Student: How does a small helical binder grip a site where oily leucines and isoleucines lie among charged side chains? My target is a Uma2 family endonuclease from an Anaerolineae bacterium.

Target sequence: MAIQQKITAAEFWEISQLAENRDRPLELINGEIEEMASNPRASKQAMNLGRHILNYLDNNDIGHITGEAGGYIMDDDNTFAPDVAFISYLRQRELPKTGFNPIQPDLAAEFVSPSDLKDPKRRIFKKLETYQALRVPLVWYFYPERQEVEIYRPDQPTETLGIDGVLNGGDVLPGFSLPIKQIFKS

Starting binder, 66 residues: SSRKELLERVEETLQRQNPGMSFQEALRELAAFFLMLRRANARTPEGMRRAAEELLRRVRRRRARR

A model of the two together, with the target as the first chain:
Amino acid sequence: MAIQQKITAAEFWEISQLAENRDRPLELINGEIEEMASNPRASKQAMNLGRHILNYLDNNDIGHITGEAGGYIMDDDNTFAPDVAFISYLRQRELPKTGFNPIQPDLAAEFVSPSDLKDPKRRIFKKLETYQALRVPLVWYFYPERQEVEIYRPDQPTETLGIDGVLNGGDVLPGFSLPIKQIFKS
Amino acid sequence: SSRKELLERVEETLQRQNPGMSFQEALRELAAFFLMLRRANARTPEGMRRAAEELLRRVRRRRARR
Repeated sequence: MAIQQKITAAEFWEISQLAENRDRPLELINGEIEEMASNPRASKQAMNLGRHILNYLDNNDIGHITGEAGGYIMDDDNTFAPDVAFISYLRQRELPKTGFNPIQPDLAAEFVSPSDLKDPKRRIFKKLETYQALRVPLVWYFYPERQEVEIYRPDQPTETLGIDGVLNGGDVLPGFSLPIKQIFKS
Repeated sequence: SSRKELLERVEETLQRQNPGMSFQEALRELAAFFLMLRRANARTPEGMRRAAEELLRRVRRRRARR
């Protein structure tokens, strides 16, 4: 059994700043450094979602959206780069010019790939546990193979929407509405 | 910083001295290095260099037994 070495967010930041590591998709999950695999289909679908949220923000300038390269310090053991994330100006007016965002997002969206479903470490679902434990206001888990999205809000049962459903921004993105089929179109 | 420079040297040396070491293996050893620094309370440049030498020695020994 491999020795598990738990490092802090500060230590992870130091490692991630090293020249050889700087351009790699690293995350800190329960104190362990993980390099996340690239997935072009998930990236395309995340861009579709991001485009619609950006269009909404053009007329509702209430916060920042980031893609997969933007890391967020969730807590001392966890630093994530969600496929799409949003943080309101009410919580943070400016994104940092360098480094990871110092606080967690208001919305985190993840696209679950076939390789994620086969991952023996179940890393993307460990991230979900952390999102829930930290009470992130809105979390979207997209399952492209099933054409479904799971919606997580604190103290509410999980809502599942299929291809004919409409994704709602709730209190986090007031008035945001997006038919699920527009996210999954190939 | 001198700490960042030491870390870069450790990462490079791990890979150079241990042919076949993957990138992920090197990252795990860097994580172990931080634990070693904390346990030794190594705050001085000399203390950190000593810890780095010990890490590199342990890794070579462990991999030589394979």

Tutor: It has to cover the oily groups while leaving the charged ones a partner or access to water. The starting design, our first reference, approaches with its first two helices. Every structure and outcome here is computed rather than measured.

Student: Could F23Q+F34W give the binder a tighter predicted hold on the target?

Tutor: No, a far looser one, with no reliable pose. In the reference, helix 2 lays F23 against target N21, R24 and E35, and F34 against target E11, E14 and I15. Glutamine gives up a ring and tryptophan may be too bulky, but their effects cannot be separated.

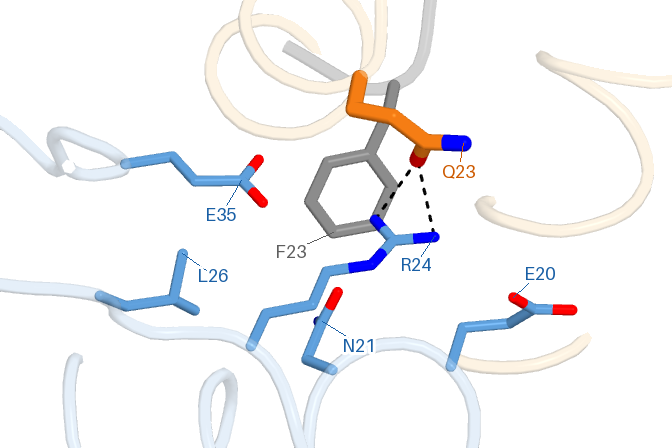
F23Q beside target N21, R24 and E35, with the old side chain gray, the new one orange and target residues blue. Dashes in these pictures mark polar contacts in a single prediction; some don't hold up in repeat predictions, and the text doesn't count them.

Student: Tell me what E11R, in the binder's helix 1, does to predicted affinity.

Tutor: It lowers it. Binder E11 sits near the like charge of target E20 and hydrogen-bonds to target N21. Arginine forms a salt bridge with E20 but loses the N21 bond, and binder L27 leaves target L26 as F23 reaches it. The N21 bond may matter more than relieving the repulsion.

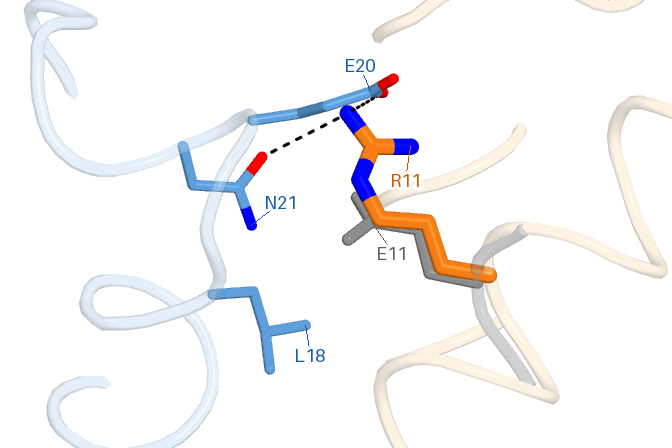
Binder E11R with target L18, E20 and N21.

Student: Is binding lost with L35F?

Tutor: No, it is predicted to be preserved. Both side chains rest against target Q5 from helix 2, so the larger ring apparently adds little. The reference stays.

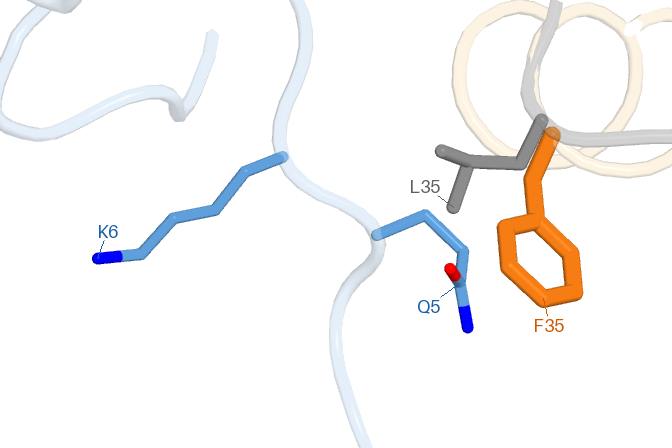
L35F with target Q5 and K6.

Student: Is the K4V variant expected to keep, gain or lose binding?

Tutor: It is likely to lose binding. Valine removes a helix 1 positive charge near target R22, but only grazes target L18. Its branched side chain also suits helices poorly, which might outweigh the relief.

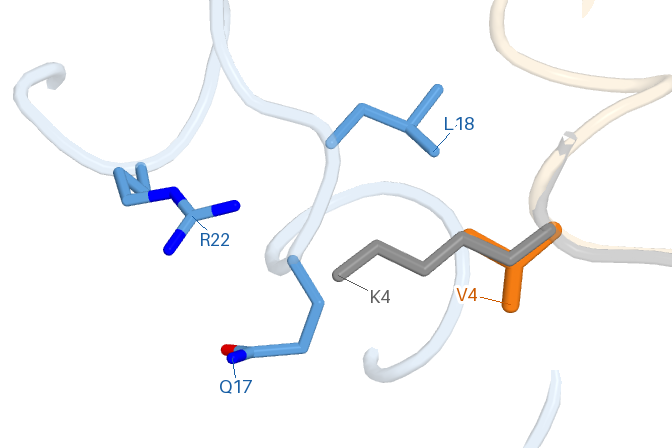
K4V with target Q17, L18 and R22.

Student: Hypothetically, would F23H make this binder worse or better?

Tutor: Better, by prediction, so it becomes the reference. Phenylalanine only leans on target N21, R24 and E35, whereas histidine hydrogen-bonds to N21 and R24 and packs against E20 and R24. Binder L27 also reaches target I33, though binder Q15 loses its bond to E20. A ring with polar nitrogens seems a better match for this polar patch.

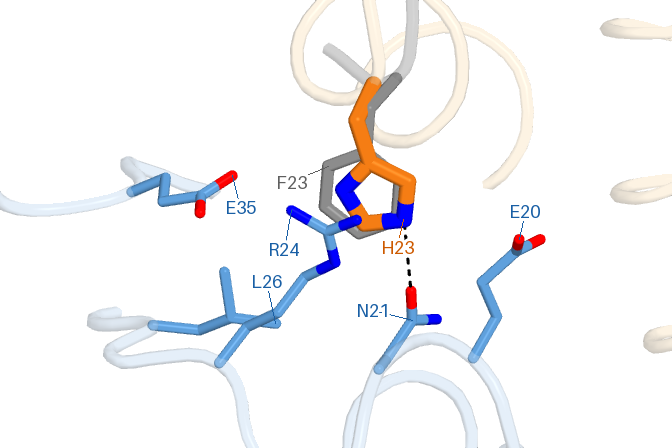
F23H with target E20, N21, R24 and E35.

Student: Could E11D+A31D tighten the modelled hold?

Tutor: No, it becomes much looser, and no dependable pose emerges. Aspartate may be too short to keep binder position 11 bonded to target N21. In helix 2, A31 lies against target I7, an unwelcoming neighbor for a charge. Either could be responsible.

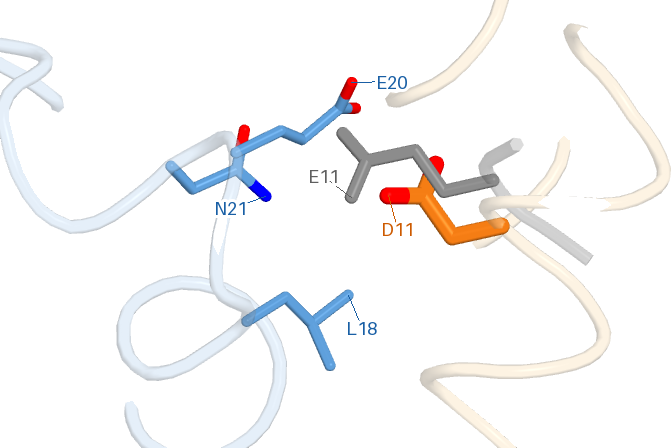
Binder E11D with target L18, E20 and N21.

Student: What does E8M+R28L do to computed affinity?

Tutor: It lowers it sharply. In helix 1, E8 packs against target L18 and hydrogen-bonds to the backbone of target A19. Methionine loses that bond and merely brushes L18, which binder K4 also stops packing against. In helix 2, leucine removes the R28 charge near target K121 but hardly reaches target Q5. Neither oily replacement finds much to cover.

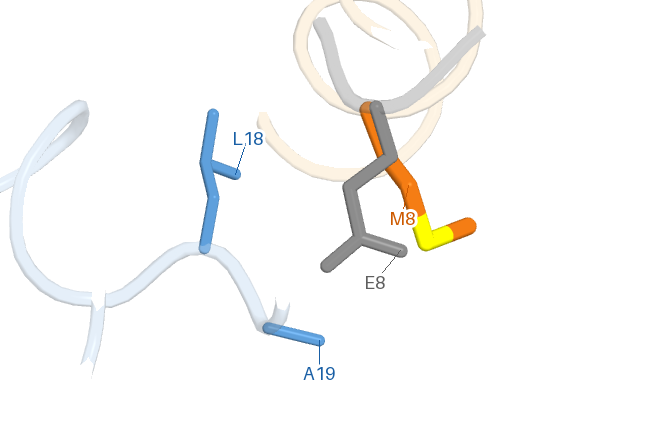
E8M with target L18 and A19.

Student: Is binding lost with R28I+R38Q?

Tutor: Yes, predicted binding declines steeply, leaving no trustworthy pose. R38, in helix 2, bonds to the backbone of target K6 and forms a salt bridge with target E11. Shorter, neutral glutamine cannot make that bridge. This is a plausible cause, but R28 changes too.

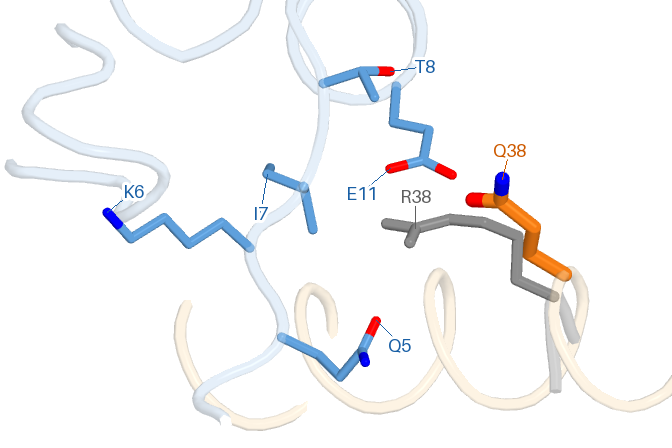
R38Q laid onto the earlier design's pose, with target Q5, K6 and E11.

Student: Should I expect E8Q+E11N to keep, gain or lose binding?

Tutor: It is likely to lose binding. Binder Q8 retains the contacts with target L18 and A19, both new amides hydrogen-bond to target E20, and binder N11 packs against L18. Binder L7 also gains target E14 and I15. However, the bond to target N21 disappears, as with E11R, and binder K4 leaves L18. The new contacts apparently fail to compensate.

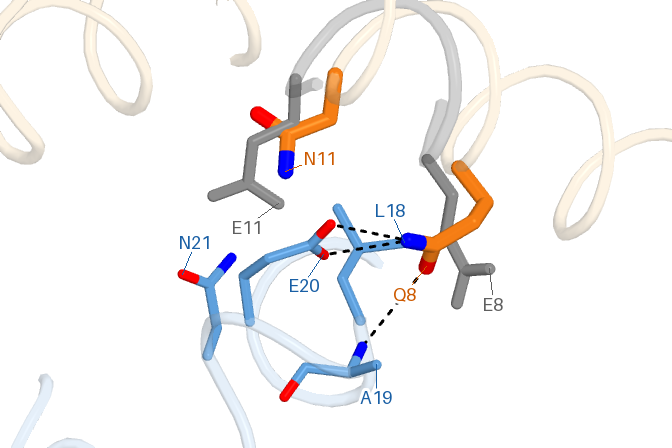
E8Q+E11N with target L18, A19, E20 and N21.

Student: Would K4E+R28F+F34K make the binder worse or better?

Tutor: Far worse in the prediction, with no credible pose. Binder K4 had been touching target L18, and R28 lay near target K121. Lysine at 34 could in principle pair with target E11 or E14, but would bring a charge to oily I15. No single substitution can be blamed.

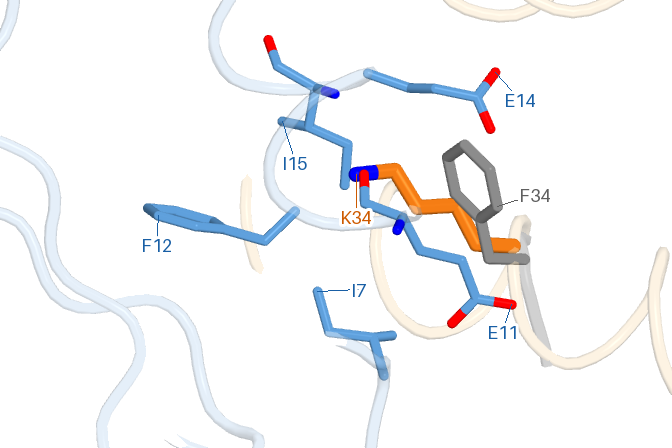
F34K laid onto the earlier design's pose, with target I7, E11, E14 and I15.

Student: Could K4M+E53R give a tighter hold?

Tutor: No, a looser one is predicted. Methionine settles against target E14 and Q17 instead of L18, while binder position 53, in helix 3, has no lasting target contact either way. Together with K4V, this suggests keeping lysine, although E53R could act indirectly.

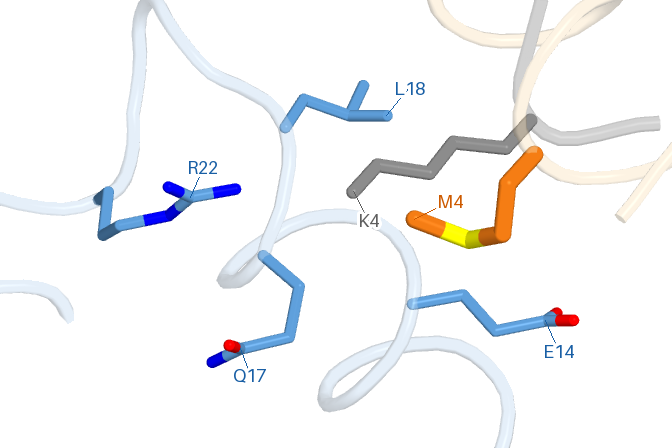
K4M with target E14, Q17, L18 and R22.

Student: Tell me what A32G does to affinity.

Tutor: It leaves predicted affinity about unchanged, so the reference stays. Neither residue at this helix 2 position touches the target consistently. Binder L27 loses target I33, at no evident cost.

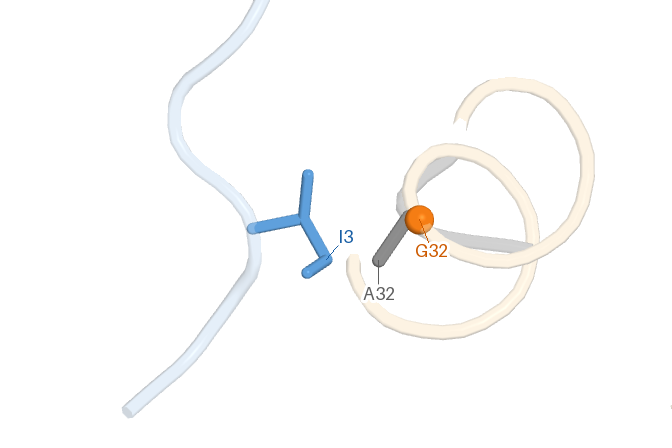
A32G with target I3.

Student: Is binding lost with L35V+R58Q?

Tutor: No, predicted binding improves, and both substitutions join F23H in the reference. Binder L35 by now touches target Q5, K6 and I7, and valine keeps only Q5. Position 58, in helix 3, makes no steady contact before or after. The contacts do not explain this gain.

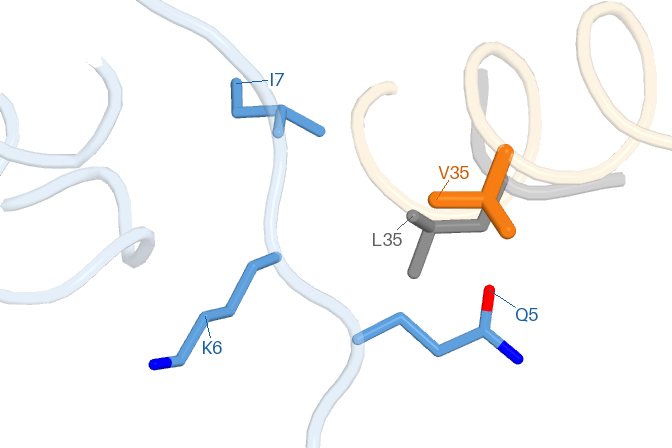
L35V with target Q5, K6 and I7.

Student: Is Q24I+E29Y+F34L expected to keep, gain or lose binding?

Tutor: It is likely to gain, and becomes the reference. All three lie in helix 2. Binder Q24 bonded to the backbone of target I33, whereas isoleucine packs along target I33, E34 and E35. Y29 reaches target I3, where glutamate had no stable contact. L34 keeps target E11 and I15 but releases E14. Binder R28 now bonds to the I33 backbone and forms a salt bridge with E34, despite nearing target R123. Broader packing may be the reason, but the credit belongs to the set.

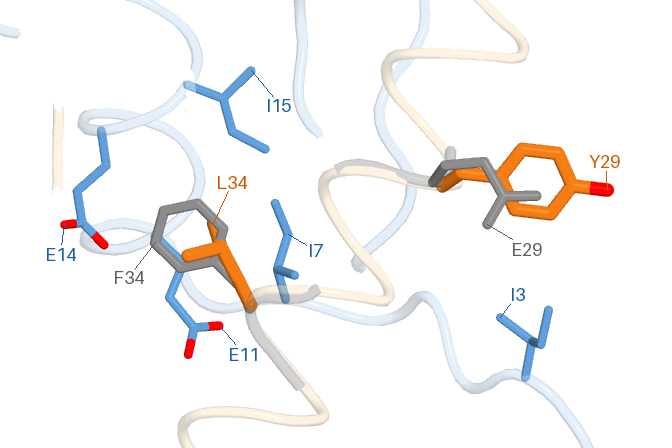
F34L and E29Y with target I3, E11, E14 and I15.

Student: Hypothetically, would R28N+V59K make the binder worse or better?

Tutor: Worse, the model predicts. Asparagine keeps the bond to the target I33 backbone, packs against that residue and escapes the positive charges of target K121 and R123, but loses the salt bridge with target E34. Binder V35 gains target K6 and I7, while position 59, in helix 3, has no lasting contact either way. The lost bridge is a likely cost, though V59K may contribute.

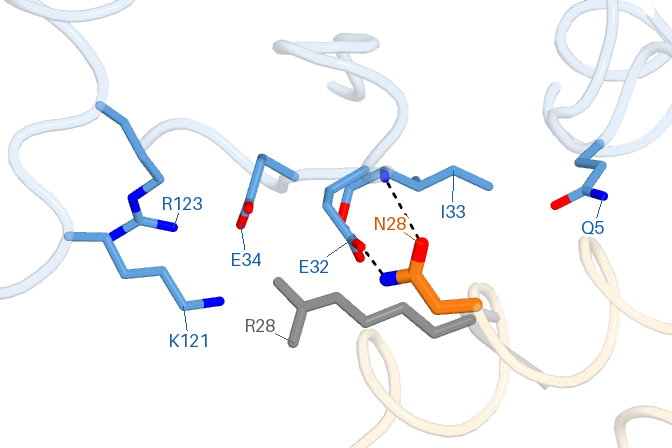
R28N with target I33, E34, K121 and R123.

Student: Which design comes out best?

Tutor: The one carrying F23H+Q24I+E29Y+F34L+L35V+R58Q. Its predicted binding is far better than the start's, and its interface is modelled with confidence.

Final binder: SSRKELLERVEETLQRQNPGMSHIEALRYLAAFLVMLRRANARTPEGMRRAAEELLRQVRRRRARR

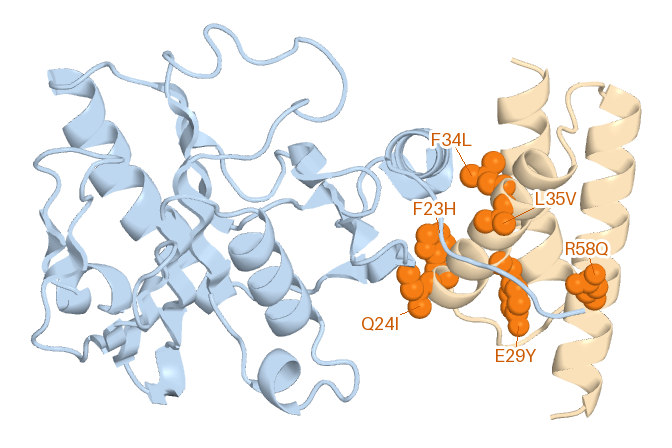
The final complex, with the target pale blue, the binder pale orange and side chains that differ from the start as orange spheres.

Student: So what does this target want from a binder?

Tutor: The predictions favor nonpolar packing bordered by well-placed polar groups. In helix 2, binder I24 and L27 cover target I33, L30 and L34 cover I15, A31 meets I7, and Y29 meets I3. In helix 1, binder K4, L7 and E8 gather around target L18.

The clearest polar preference is histidine at binder 23, bonding to target N21 and R24. The predictions also favor keeping binder E11 for target N21, E8 for the A19 backbone, R28 for E34 and R38 for target E11, though the last three are only changed alongside other positions. Binder R3 pairs with target E14 but is never varied.

They argue, more tentatively, against charges at binder 31 or 34 and against extra bulk at 34. Above all, avoid replacing a residue merely because it lies near a like charge: every variant that changes binder K4, E11 or R28 is predicted to bind less well.